Interviewer: The target is a DUF3850 domain-containing protein from Lactococcus lactis: MKVHERTADVRVFEDVESGVMPFKACFNDCNYEVGDIIELKAYKADCYVRKDLNAYIGEVNPLNGGWLYCKKSKAETVRLKILKVIHYGKEQGAEDYVILEFEVLDK

The starting binder is a nanobody: EVQLVESGGGLVQPGGSLTLSCAASGFTFSIVLMAWYRQAPGKKRELVAFIYSNGFTYYMDSVKGRFTISRDNAKNSVYLQMNSLRAEDTAVYYCAAEDRVTKSWSWGQGTLVTVSS

The two are predicted to dock like this:
Amino acid sequence: MKVHERTADVRVFEDVESGVMPFKACFNDCNYEVGDIIELKAYKADCYVRKDLNAYIGEVNPLNGGWLYCKKSKAETVRLKILKVIHYGKEQGAEDYVILEFEVLDK
Amino acid sequence: EVQLVESGGGLVQPGGSLTLSCAASGFTFSIVLMAWYRQAPGKKRELVAFIYSNGFTYYMDSVKGRFTISRDNAKNSVYLQMNSLRAEDTAVYYCAAEDRVTKSWSWGQGTLVTVSS
């Protein structure tokens, strides 16, 4: 079991976290396998972000929707378990491309 | 920062055609993968088609033969030609791209396609 760290724009992050998007087409340069974990961290404008714990008191940064810039260690994070990996392109000497199907792990 | 802007959505009759466009910016090099996803009301998002930097394409079964994905690498743009549209093609269509280096996941705000008589 490997852990793959990835970043996602806040809209993508929210869609993945909610379960609306249970799959992703991506480049397989790290040999994704069934049972591997994707640790997805929220990102905006090349910076890590976290949810504003005090959203009731108004916006205190330039991000809309209650997100704040933060250190990587504080980034909003969701973990995904890979359920299925569909491979493309290998037989032609092309880059390996996959569709990952996954489920959101609690917490 | 990568930005993706979809356009070309609208209202069309069954059997009609539309062309969706997506302009990507904030990439310094060729995008490895560009894709179209769609989401109908009350449903989960689904992969419609993708195209790789080398021209390889994939289509979901329900759109094969009706939809064509293409890209213009000089403009960092991807297109979806949709023909023989059906009511079940009604959805918000999202453009997505994957950068070879950062592998950060992103997509645009979507463009609405409505197919109704």

Where do they meet?

Designer: Numbering each chain sequentially, the binder's CDR3 runs along the target's T7 to D9 strand, with binder W105 among target A8, V12, I38, L40 and L80. CDR2 covers target Y88 and Y97, while the framework meets target D15, M21 and A25. All structures and binding effects here are computed, not measured.

Interviewer: Does binding survive the binder edits S104→N and S106→I intact?

Designer: No, it is predicted to weaken sharply. Binder S104 hydrogen-bonds to target T7, and S106 grazes target D9 and V12. The variant has no reliable pose, so neither edit can be singled out. The starting design remains the parent, meaning the best so far.

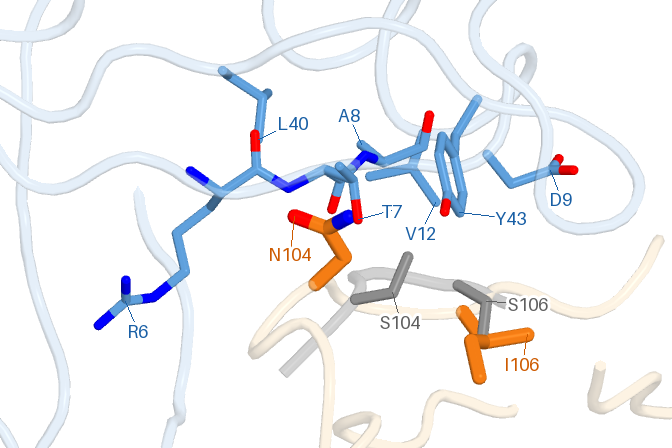
S104→N and S106→I overlaid on the parent's pose near target T7, D9 and V12, with old side chains gray, new ones orange and target residues blue. Only one of the repeated predictions is pictured each time, with dashes for its possible hydrogen bonds; a bond that most other predictions lack is treated as absent in the text.

Interviewer: In the model, do Y52→R and S104→G tighten or loosen the complex?

Designer: They tighten it, making this the parent. Arginine rests against target Y97 as tyrosine did, while glycine gives up serine's hydrogen bonds to target T7. Elsewhere, binder V32 gains a backbone hydrogen bond to target Y97, but binder E98 loses its salt bridge to target K24. These mixed changes don't explain the gain.

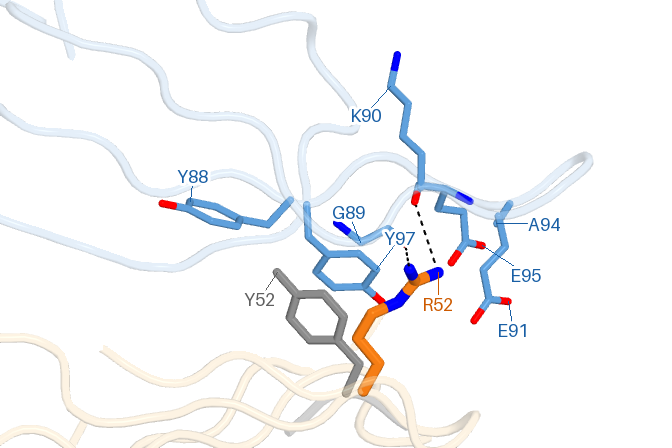
Y52→R near target Y88, A94 and Y97.

Interviewer: Does the variant with R52→Y and K103→G retain less affinity than that parent?

Designer: Yes, far less is predicted. Glycine removes the side chain that lies against target R6 and forms a salt bridge with target D29. It also puts glycines side by side, possibly slackening CDR3. With position 52 changing too and no dependable pose, that is only an inference.

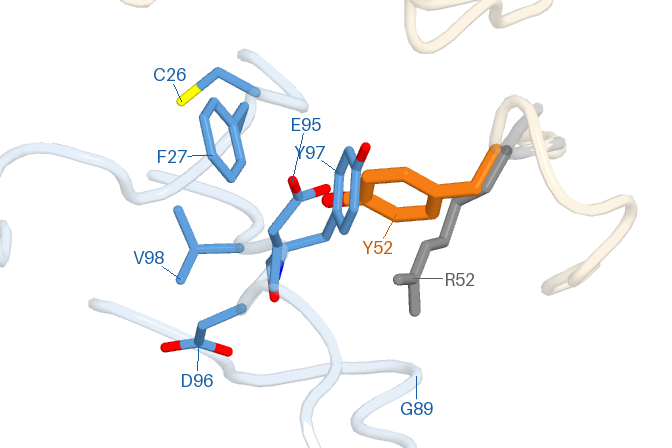
R52→Y overlaid on the parent's pose near target F27, E95 and Y97.

Interviewer: Would R52→Y with F56→Y hurt the binder's grip?

Designer: Yes, predicted binding falls steeply. In the parent, R52 touches target Y97 and F56 has no lasting contact. The variant cannot be placed with confidence. Restoring tyrosine at 52 is common to this trial and the previous one, but neither isolates it.

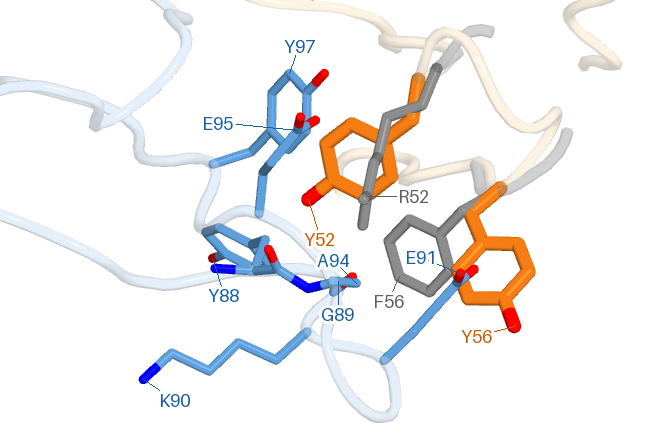
R52→Y and F56→Y overlaid on the parent's pose near target Y88, A94 and Y97.

Interviewer: Does binding come through S106→P intact?

Designer: No, it is predicted to weaken greatly, leaving no trustworthy pose. Serine only brushes target D9 and V12, but its neighbour, binder W105, pairs backbone to backbone with target T7 and D9. Proline restricts the backbone and lacks an amide hydrogen, so it may disrupt that pairing.

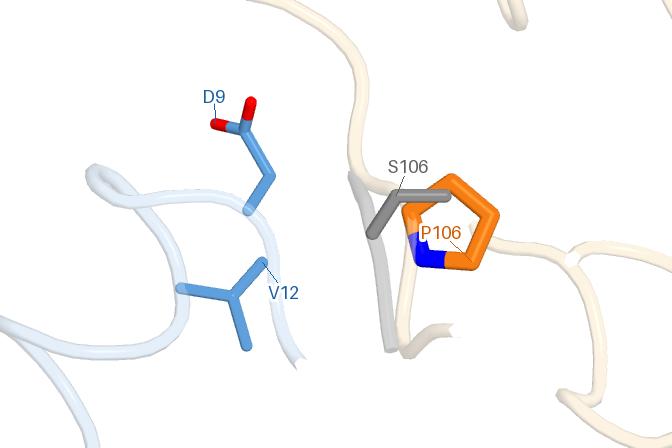
S106→P beside target D9 and V12.

Interviewer: Do V32→L and K103→G tighten or loosen the modelled complex?

Designer: They loosen it greatly, and no clear pose emerges. The parent's V32 makes a backbone hydrogen bond to target Y97, and its K103 pairs with target D29. Both trials removing that lysine fare badly, which suggests it matters, though each carries another edit.

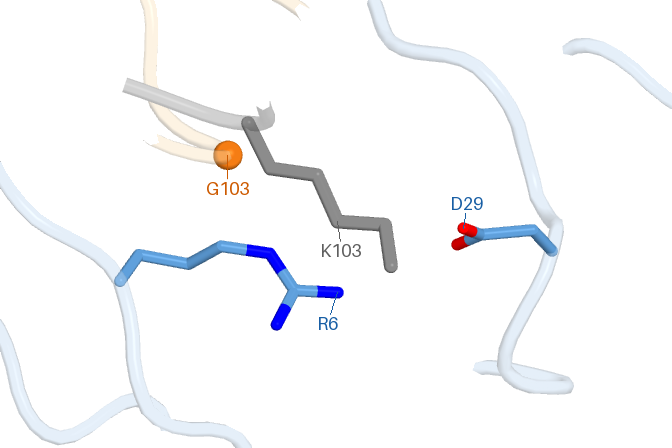
K103→G overlaid on the parent's pose beside target R6 and D29.

Interviewer: Does the G104→H variant retain less affinity than the parent?

Designer: No, it is predicted to hold more, and becomes the parent. Glycine hardly reaches target T7. Histidine hydrogen-bonds to target T7 and D9 and also lies against A8 and Y43. Its polar ring probably suits this strand by adding both surface and hydrogen bonds. Binder E98 also regains its salt bridge to target K24.

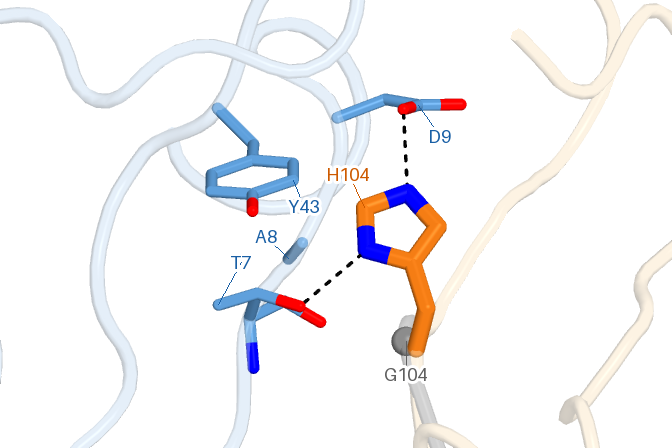
G104→H with target T7, A8, D9 and Y43.

Interviewer: Would R52→S with W105→Q hurt the grip?

Designer: Yes, binding is expected to weaken. Glutamine keeps the backbone pairing but loses tryptophan's packing against target R6, V12, I38, L40, L80 and F102. Serine loses target A94 and adds a hydrogen bond to target Y97. Underfilling the largely hydrophobic pocket seems the likelier cause, though the edits come together.

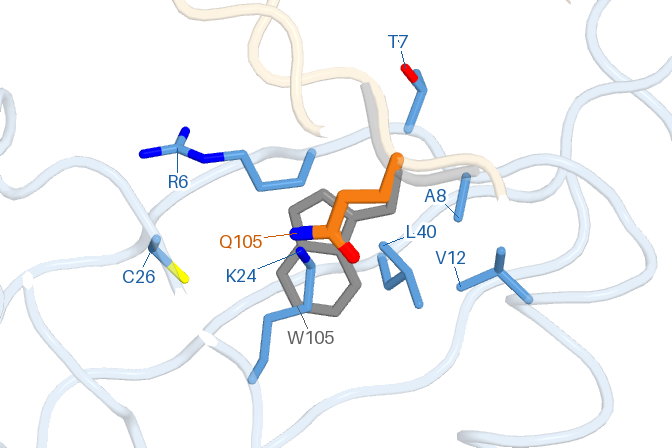
W105→Q among target A8, V12, K24 and L40.

Interviewer: Does binding survive I51→Y and R52→M?

Designer: Yes, and it is predicted to improve, so both carry forward. Neither residue at 51 makes steady contact with the target. Methionine at 52 keeps target Y97 and trades A94 for Y88, while binder R100 gains a salt bridge to target E95. A flexible, nonpolar chain plausibly suits those aromatic rings, but an indirect contribution from binder Y51 remains possible.

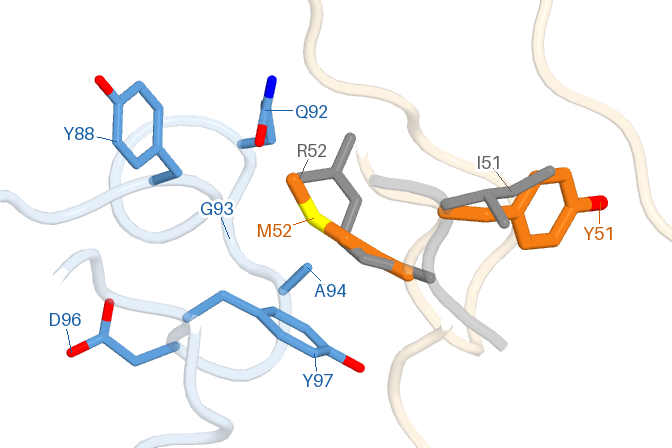
I51→Y and R52→M with target Y88, A94 and Y97.

Interviewer: Does S53→T tighten or loosen the complex?

Designer: Neither; modelled binding is about the same, and the parent stays. Both residues make a backbone hydrogen bond to target Y97, which the added methyl group apparently leaves undisturbed.

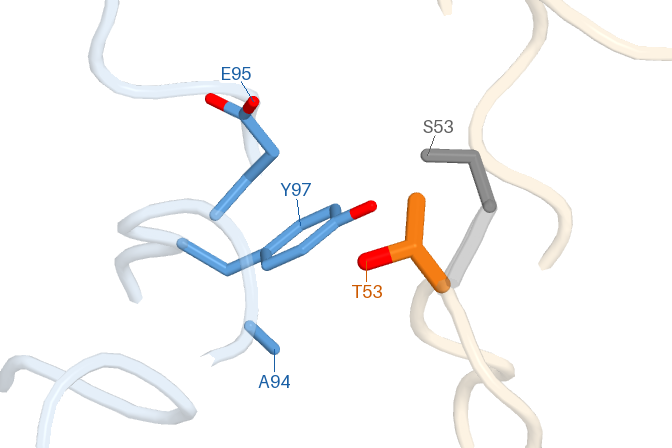
S53→T near target A94, E95 and Y97.

Interviewer: Does the variant with M52→L and E98→W retain less affinity?

Designer: Yes, its predicted affinity is far lower. Binder E98 pairs with target K24, touches C26 and F27, and hydrogen-bonds to the F27 backbone. Tryptophan removes the charge and may crowd that spot, while leucine may fit target Y88 and Y97 differently from methionine. Without a reliable pose, the cause stays open.

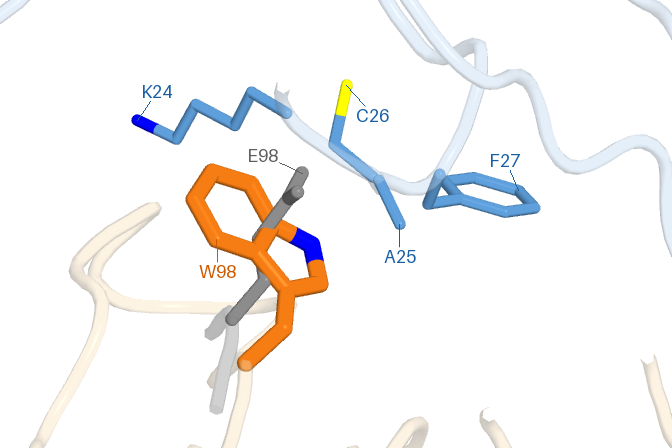
E98→W beside target K24, C26 and F27.

Interviewer: Would H104→P hurt the grip?

Designer: Yes, severely, according to the prediction. Proline still touches target T7, A8 and Y43, but histidine's hydrogen bonds to T7 and D9 vanish. Glycine also lacked them in an earlier parent, so proline's rigid backbone may add to the cost.

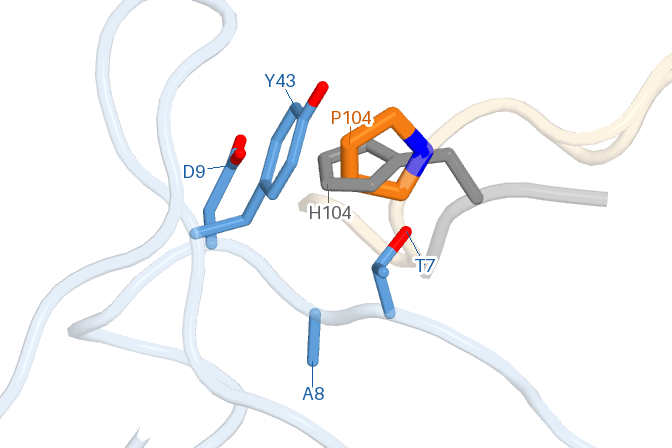
H104→P with target T7, A8, D9 and Y43.

Interviewer: Does binding stay intact with M52→N and W105→Y?

Designer: No, it weakens in the model. Tyrosine keeps the strand pairing and hydrogen-bonds to the target's A25 backbone, but loses target V12, I38, L40 and L80, among others. Asparagine trades target Y88 for A94. Either edit could contribute, though tyrosine, like glutamine, seems unable to fill tryptophan's pocket.

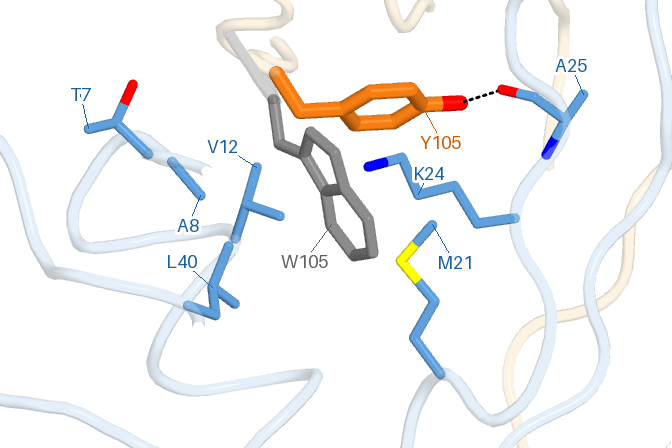
W105→Y among target V12, K24, A25 and L40.

Interviewer: Does F56→W tighten or loosen the modelled complex?

Designer: Neither appreciably, so the parent stays. Phenylalanine lies against target Q92 and A94, and tryptophan against Q92 alone. The larger ring seems to find nothing extra to cover.

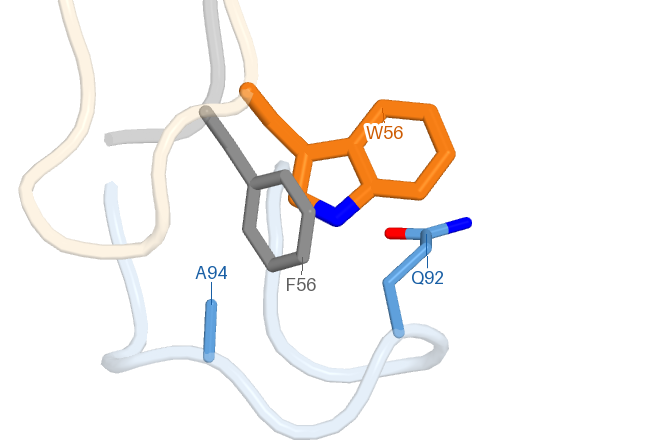
F56→W beside target Q92 and A94.

Interviewer: Does the N54→M variant retain less affinity?

Designer: No, about the same is predicted, and the edit isn't kept. Asparagine skims target A94, and methionine skims G93 and A94, suggesting a position at the interface's rim.

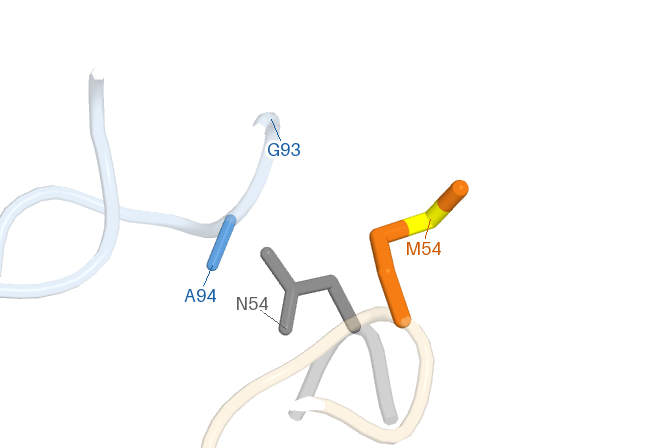
N54→M near target G93 and A94.

Interviewer: Would V32→L with H104→P hurt the grip?

Designer: Yes, computed binding is much weaker. Leucine settles against target F27, which valine only grazes, and makes a backbone hydrogen bond to target Y97. Proline again forfeits the hydrogen bonds to target T7 and D9. Since H104→P alone does badly, it probably accounts for the drop.

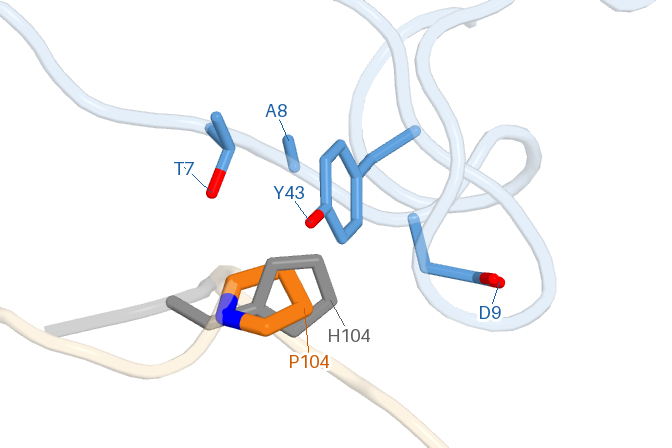
H104→P beside target T7, A8, D9 and Y43.

Interviewer: Which design ranks highest overall?

Designer: The one carrying I51→Y, Y52→M and S104→H, predicted to bind far better than the start, with a confidently modelled interface: EVQLVESGGGLVQPGGSLTLSCAASGFTFSIVLMAWYRQAPGKKRELVAFYMSNGFTYYMDSVKGRFTISRDNAKNSVYLQMNSLRAEDTAVYYCAAEDRVTKHWSWGQGTLVTVSS

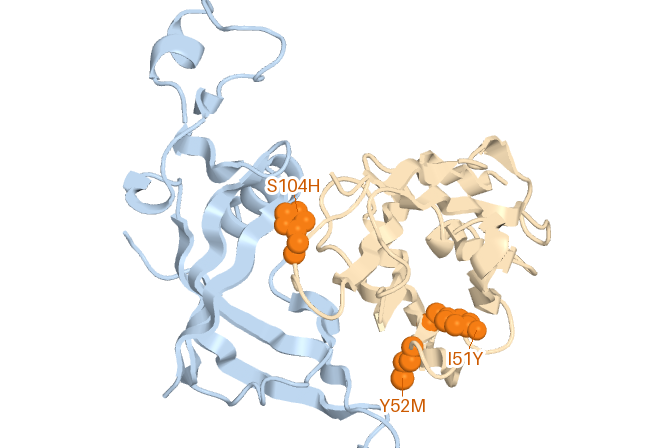
The whole final complex, with the target pale blue, the binder pale orange and side chains differing from the start as orange spheres.

Interviewer: What does this target want from a binder?

Designer: The predictions favor a CDR3 paired with the target's T7 to D9 strand, with tryptophan at 105 filling the hydrophobic pocket and histidine at 104 supplying hydrogen bonds and packing. The best design also matches charges: binder R45, E98, R100 and K103 meet target D15, K24, E95 and D29, respectively. In CDR2, methionine at 52, accompanied by Y51, is favored against target Y88 and Y97, where binder F50 and Y58 add aromatic packing.

Binder positions 53, 54 and 56 each accept an edit without predicted gain. The clearest thing to avoid is proline at 104 or 106. On the less certain evidence of paired edits, the predictions also disfavor shrinking W105 or replacing the charged E98 and K103.